# Mutating a minibinder against a TerB family protein

The starting design is a 69-residue minibinder that lays its first and third helices across a largely helical face of its target, a TerB family tellurite resistance protein from Bacteroidota. All structures here are models, and every effect on binding comes from computation, not experiment.

Target sequence: MTEEYKVLSQEEYETLKNAISWITILVAGADDNIDPQETEWAEKLANIRAFSLDEELKSYYTDVGVDFQERLHKMIADMPDDKDERAEILTKELSKLNPILAKLETSVGALLYESFTSFAKHVAKASGGFLRFFSISAEEKKVIQLNMIDPIEYHPDV

Starting binder: SVLDEAKEFLEDFYEEGLITKDLKEYIVRKVEELAKEMEESGEEITEIERNDNYMVVIFDDIEEARRNQ

The binder's F9, F13, L18, F59 and I62 cover a hydrophobic patch centred on target L45 and I48. Binder D52 and M55 lean on target W41, and binder R66 lies against target F51. Around the rim, binder E8, D12, E16 and E63 form salt bridges with the target's basic K44, R49, K121 and K125. Each design is made from the best so far, called the template, and compared with it.

## M55H and F59M

With M55H and F59M, the design scores far below the template. Both helix 3 positions keep their target partners, H55 touching W41 and M59 touching W41, K44, L45 and I48, but binder F9 slips off target H122 and K125. A polar histidine and a flexible methionine may fill this hydrophobic surface less well.

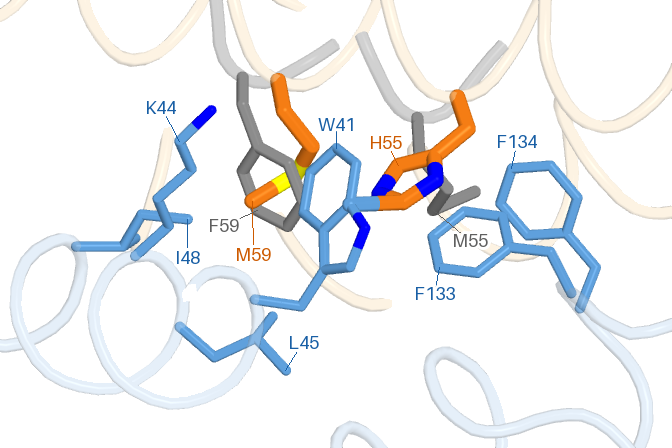
F59M and M55H near target W41, K44, L45 and I48, with old side chains gray, new ones orange and target residues blue. Dashes in these pictures mark polar contacts in a single prediction; the text goes by what most predictions agree on, which may be fewer bonds.

## F13Y, E16V and N51D

The predicted effect of F13Y, E16V and N51D is strongly negative. No reliable pose emerges, so any explanation rests on the old contacts. Tyrosine adds a hydroxyl to a ring seated against target L45, I48 and H122, while valine cannot reproduce E16's salt bridge to target R49 or hydrogen bond to S118.

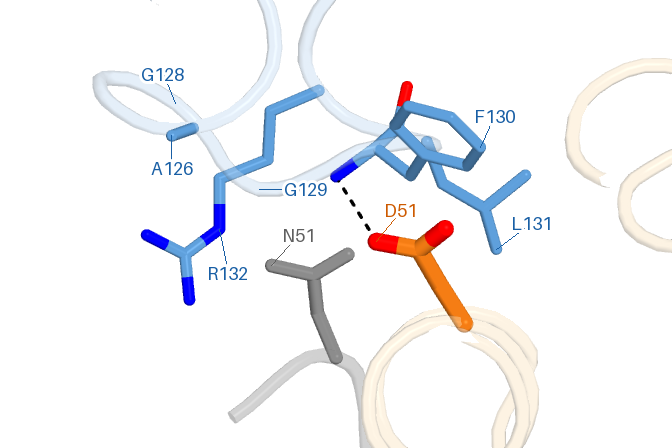
N51D beside target A126 and the stretch from G128 to R132.

## F9W, F13M and L18Q

Combining F9W, F13M and L18Q puts the design far below the template, and its placement is uncertain. The original phenylalanines share target L45 and H122, while L18 covers target I48, R49 and S52. Enlarging one ring, removing the other and making the leucine polar plausibly spoils the central fit.

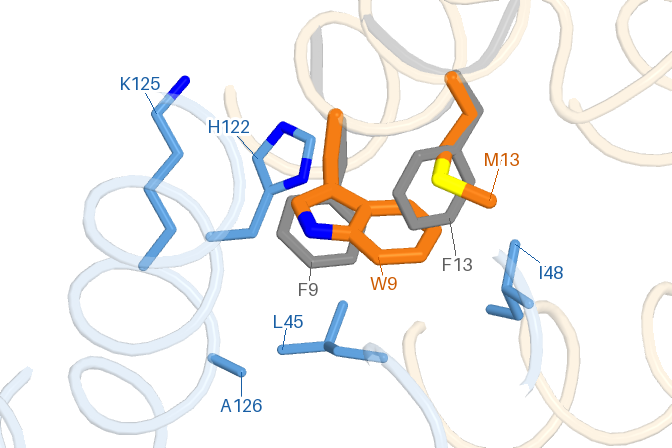
F9W and F13M, laid onto the template's pose, near target L45, I48, H122 and K125.

## F13Y, E16D and D52G

F13Y, E16D and D52G have a large negative predicted effect, with no dependable model of the complex. Aspartate keeps E16's charge but may fall short of target R49 and S118. Glycine removes the side chain resting on target W41 and could loosen helix 3.

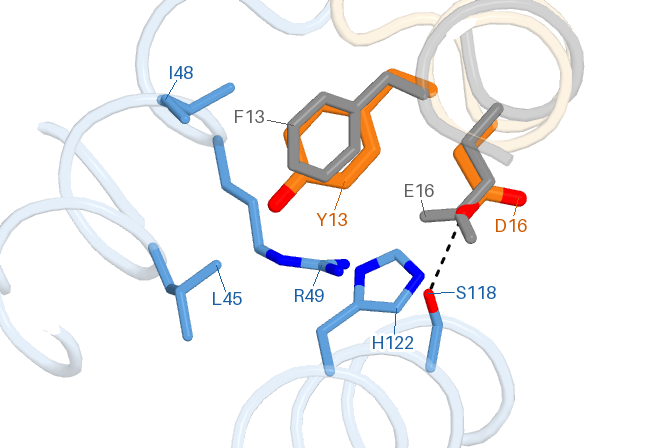
F13Y and E16D with target L45, I48, R49, S118 and H122.

## E16Q, N51Q and D52Y

The design carrying E16Q, N51Q and D52Y scores far below the template. It cannot be placed reliably, although all the central hydrophobic residues remain. Losing the charge that pairs with target R49 could matter, as could adding a bulky ring beside target W41.

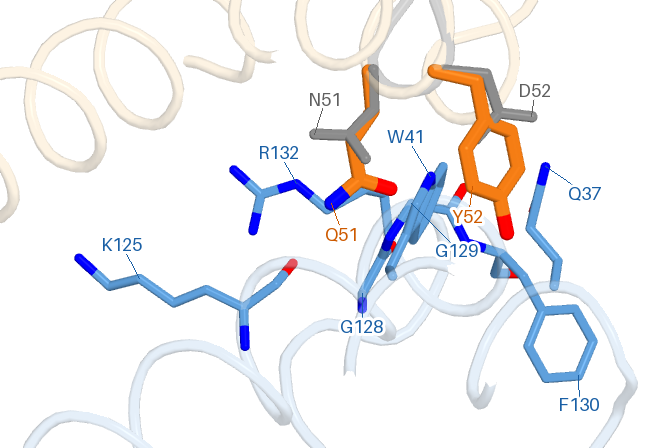
N51Q and D52Y, superposed on the template's pose, near target Q37, W41, K125 and G128.

## F13L, E47D and N51H

For F13L, E47D and N51H, the predicted effect is strongly negative and the pose unresolved. In the template, E47 has no steady partner and N51 only grazes target A126 and G128. Suspicion therefore falls on removing the aromatic ring from target L45, I48 and H122, though that mutation is not isolated.

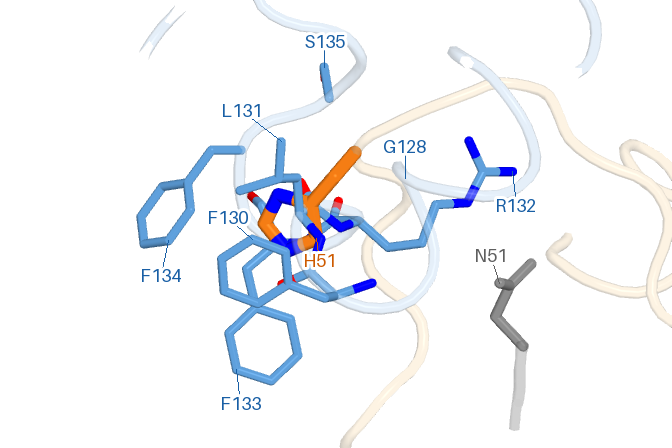
N51H, laid onto the template's pose, near target G128, F130 and L131.

## E5Q and F9L

E5Q with F9L scores far below the template, again without a trustworthy pose. E5 only brushes target K125, whereas F9 nestles against target L45, H122 and K125. The likelier cost is that leucine cannot span the same surface as the ring.

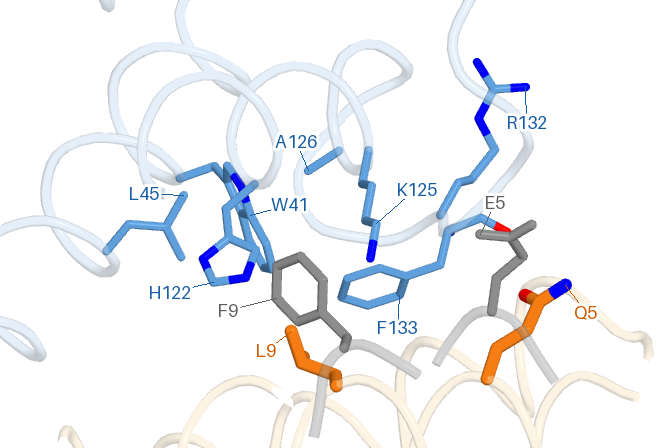
F9L and E5Q around target W41, L45, H122 and K125.

## E5L, N51F and M55A

Together, E5L, N51F and M55A have a large negative predicted effect. The binder's position is uncertain, but alanine presumably gives up methionine's reach to target W41. Extra hydrophobic bulk at the weakly engaged positions 5 and 51 does not rescue the design.

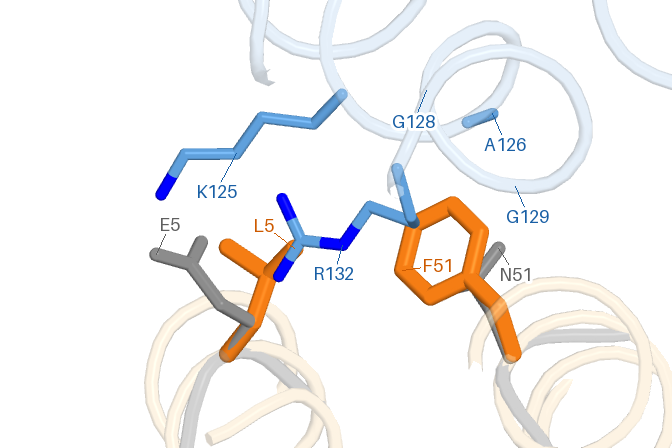
N51F and E5L, superposed on the template's pose, near target K125, A126 and G128.

## N51H and D52R

With N51H and D52R, the design scores above the template and replaces it. Where asparagine only grazes the target, H51 hydrogen-bonds to the backbone of target K125 and A126 and rests against G128. Position 52 exchanges its contact with target W41 for a salt bridge to D35 and a hydrogen bond to Q37.

These polar anchors appear to outweigh the loss of the binder's E8 and E16 salt bridges to target K125 and R49, with E16 turning to target K121 instead. The earlier loss with N51H may thus reflect its companions, F13L and E47D.

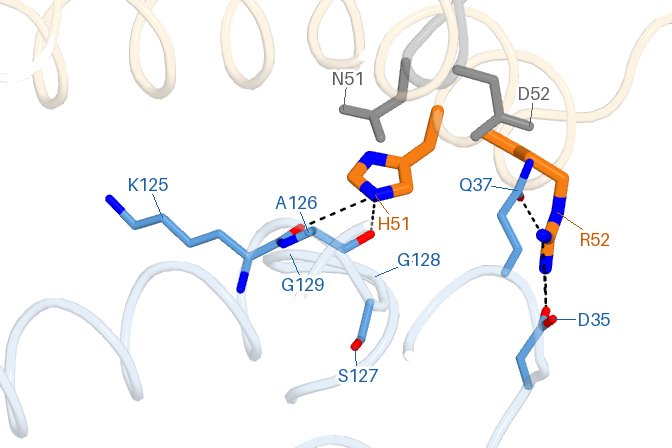
N51H and D52R with target D35, Q37, K125, A126 and G128.

## E5G, F13Y and E63I

Adding E5G, F13Y and E63I drops the design far below the new template. Y13 keeps the phenylalanine's neighbours, but G5 loses target F130, and I63 leaves target K44 and hardly reaches I48. New contacts from the binder's N-terminal end to target F133 and F134 do not compensate. A poorly accommodated hydroxyl, a glycine in a helix and the missing acid are all plausible costs.

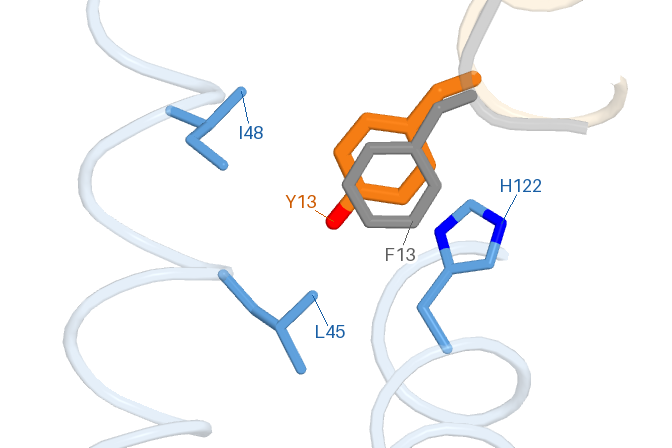
F13Y against target L45, I48 and H122.

## F13A, E16T and I19L

The predicted effect of F13A, E16T and I19L is strongly negative. A13 no longer holds target L45, I48 or H122, and T16 loses glutamate's bonds to target S118, K121 and H122. The binder shifts, gaining a backbone hydrogen bond from its G17 to target L53, which seems a poor exchange for the vacated centre.

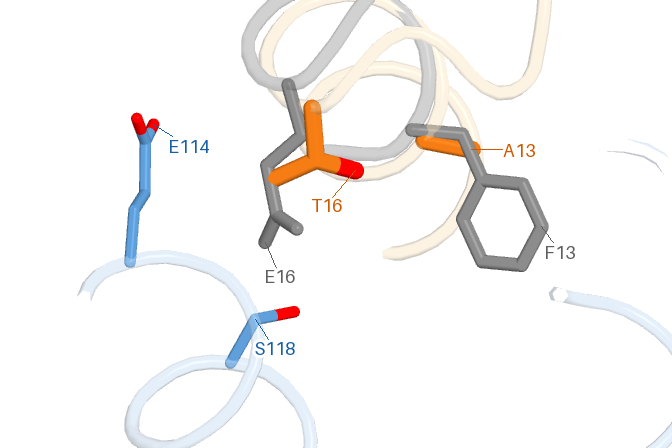
E16T and F13A near target E114 and S118, with the old binder laid onto the new pose.

## E25D, I48L and R66M

E25D, I48L and R66M have a positive predicted effect, and all are carried forward. Binder L48 settles against target L131, which the isoleucine only skims. M66 keeps target F51 and adds target I48, suggesting that this edge suits an uncharged chain. Binder H51 also gains a hydrogen bond to the backbone of target G128. D25 has no steady partner, so the other mutations are the likelier contributors.

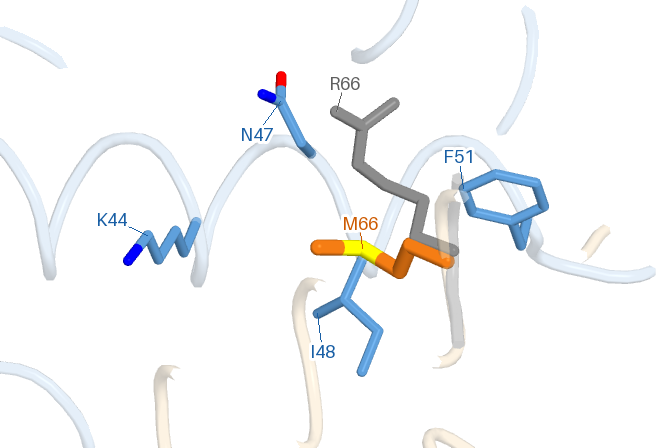
R66M beside target K44, N47, I48 and F51.

## E5G, A35G and I45L

The design with E5G, A35G and I45L scores below the template. Position 5 lets go of target F130, and binder M66 loses target I48. Positions 35 and 45 make no lasting target contact before or after, but placing glycines in helices 1 and 2 may weaken the binder's own fold.

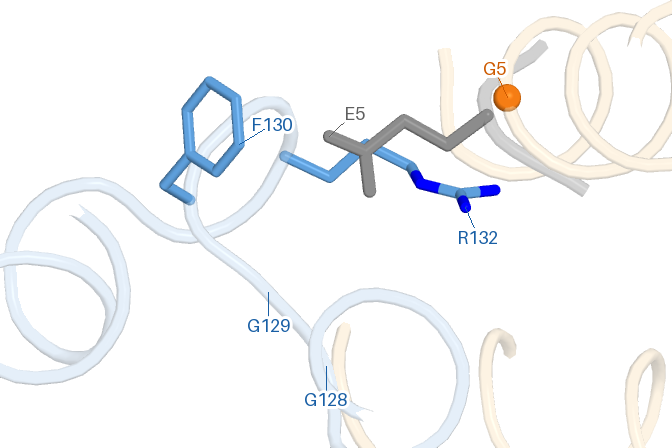
E5G near target G128, G129, F130 and R132.

## L18I, H51Y and M66W

L18I, H51Y and M66W leave the design far below the template. Y51 lies against target F130 and L131 but lacks histidine's backbone hydrogen bonds, and neighbouring binder R52 loses its salt bridge to target D35. I18 gains target I48 while W66 gives it up. Disruption of the polar anchors is the most persuasive explanation.

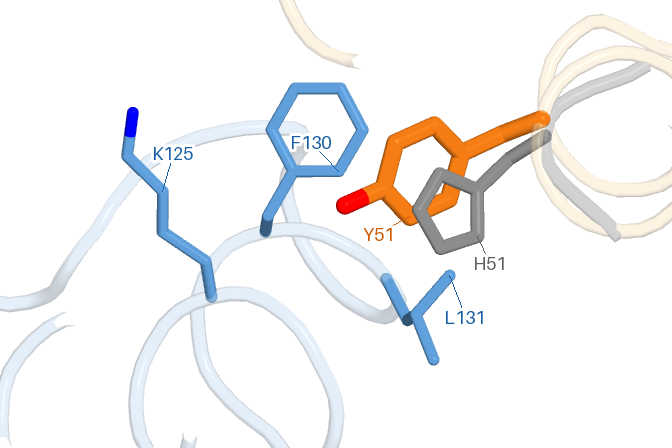
H51Y near target K125, F130 and L131, with the old binder laid onto the new pose.

## E5R and D12E

For E5R and D12E, the predicted effect is negative. R5 extends beyond target F130 to L131 and F134, and E12 bridges to target K125 as well as K121. These added contacts do not explain the decline.

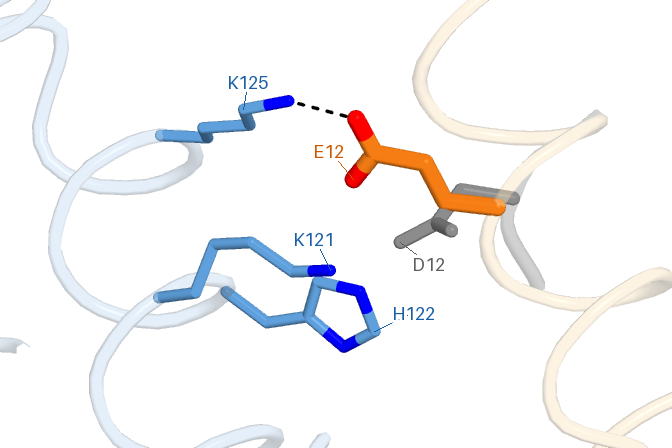
D12E with target K121, H122 and K125.

## E5L, D12Q and M66Q

E5L, D12Q and M66Q score about level with the template, which is retained. Q12 trades the salt bridge to target K121 for hydrogen bonds to K125 and the S118 backbone. L5 adds target F134, while Q66 keeps target I48 and F51 and bonds to the former's backbone. Binder E16 and H51 lose some polar contacts, so gains and losses may cancel.

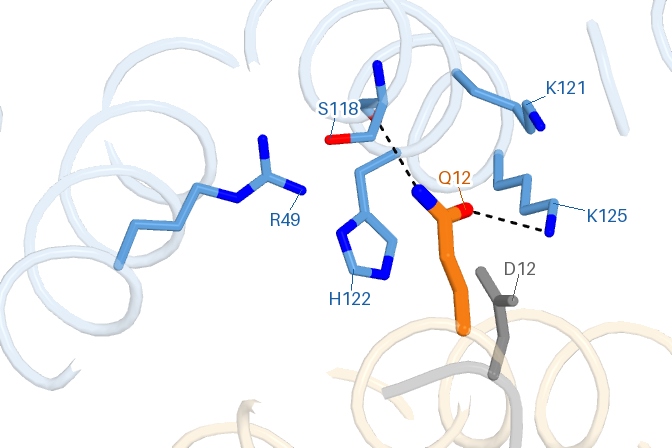
D12Q among target S118, K121, H122 and K125.

## F13W, L48A and R52F

Introducing F13W, L48A and R52F has a large negative predicted effect. W13 keeps its neighbours and adds a hydrogen bond to target H122, while A48 touches target F133 in place of L131. F52 rests on target Q37 and W41 but cannot pair with D35, and binder H51 loses much of its grip on the target backbone. Weakened anchoring is again a reasonable reading.

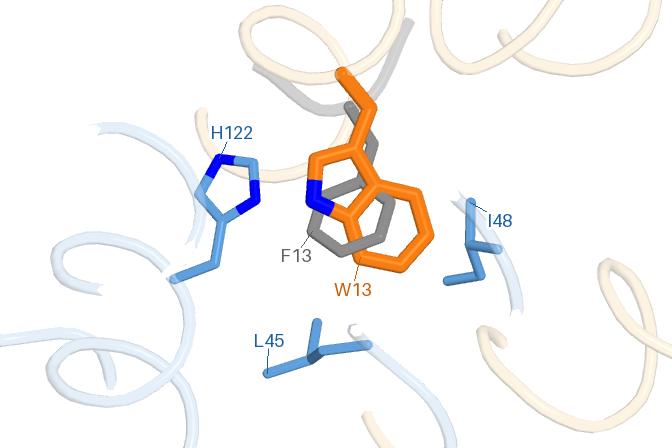
F13W against target L45, I48 and H122.

## K30R, I45L and V56I

With K30R, I45L and V56I, the design scores above the template, and all are kept. Positions 30 and 45 have no steady target partner, and I56, like the valine, only grazes target Q37 and W41. Elsewhere, binder L18 gains a contact with target L53 and a hydrogen bond from its backbone to target S52. The mutated residues' own contacts do not explain the gain, which may be indirect.

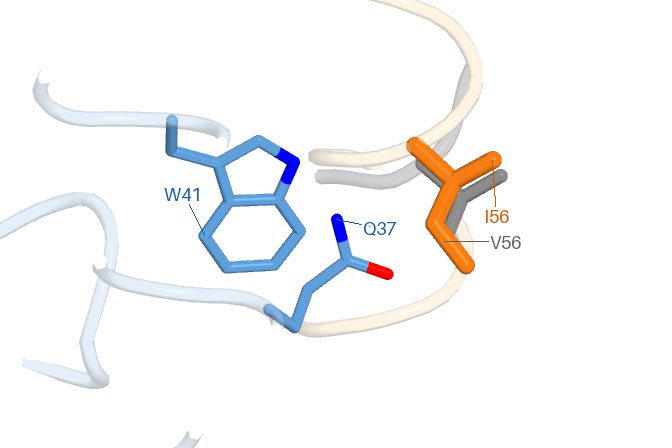
V56I beside target Q37 and W41.

## The final design and what the target wants

The best design carries K30R, I45L, I48L, N51H, D52R, V56I and R66M. It scores far above the start, and its interface is predicted with confidence.

Final binder: SVLDEAKEFLEDFYEEGLITKDLKDYIVRRVEELAKEMEESGEELTELERHRNYMIVIFDDIEEAMRNQ

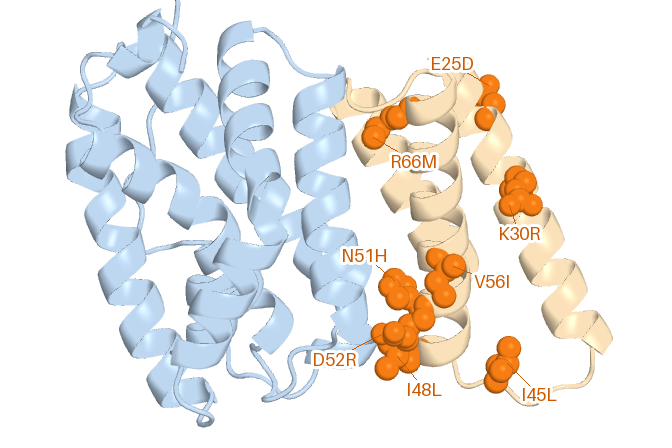
The final complex, with the target pale blue, the binder pale orange and side chains that differ from the start as orange spheres.

The predictions favor an intact hydrophobic centre: binder F13 on target L45, I48 and H122, binder F9 on target H122 and K125, and binder M55 and F59 over target W41 and A126. Binder L18, F59 and I62 further enclose target I48. Every design replacing F13 scores far lower, whether the substitute is smaller, larger or more polar, though mutations always come in groups and individual roles remain inferences.

Around that centre, they favor complementary charges, with binder D12 and E16 facing the target's K121 and K125 region, and binder D60 and E63 facing target K44. Helix 3 does best with histidine at 51 bonding to the target backbone, arginine at 52 pairing with target D35, and an uncharged, flexible side chain at 66 over target I48 and F51.

The predictions argue against replacing the central phenylalanines or E16, swapping the anchors at 51 and 52 for tyrosine or phenylalanine, and putting glycine in the helices. Extra contacts at the rim are no assurance of stronger predicted binding.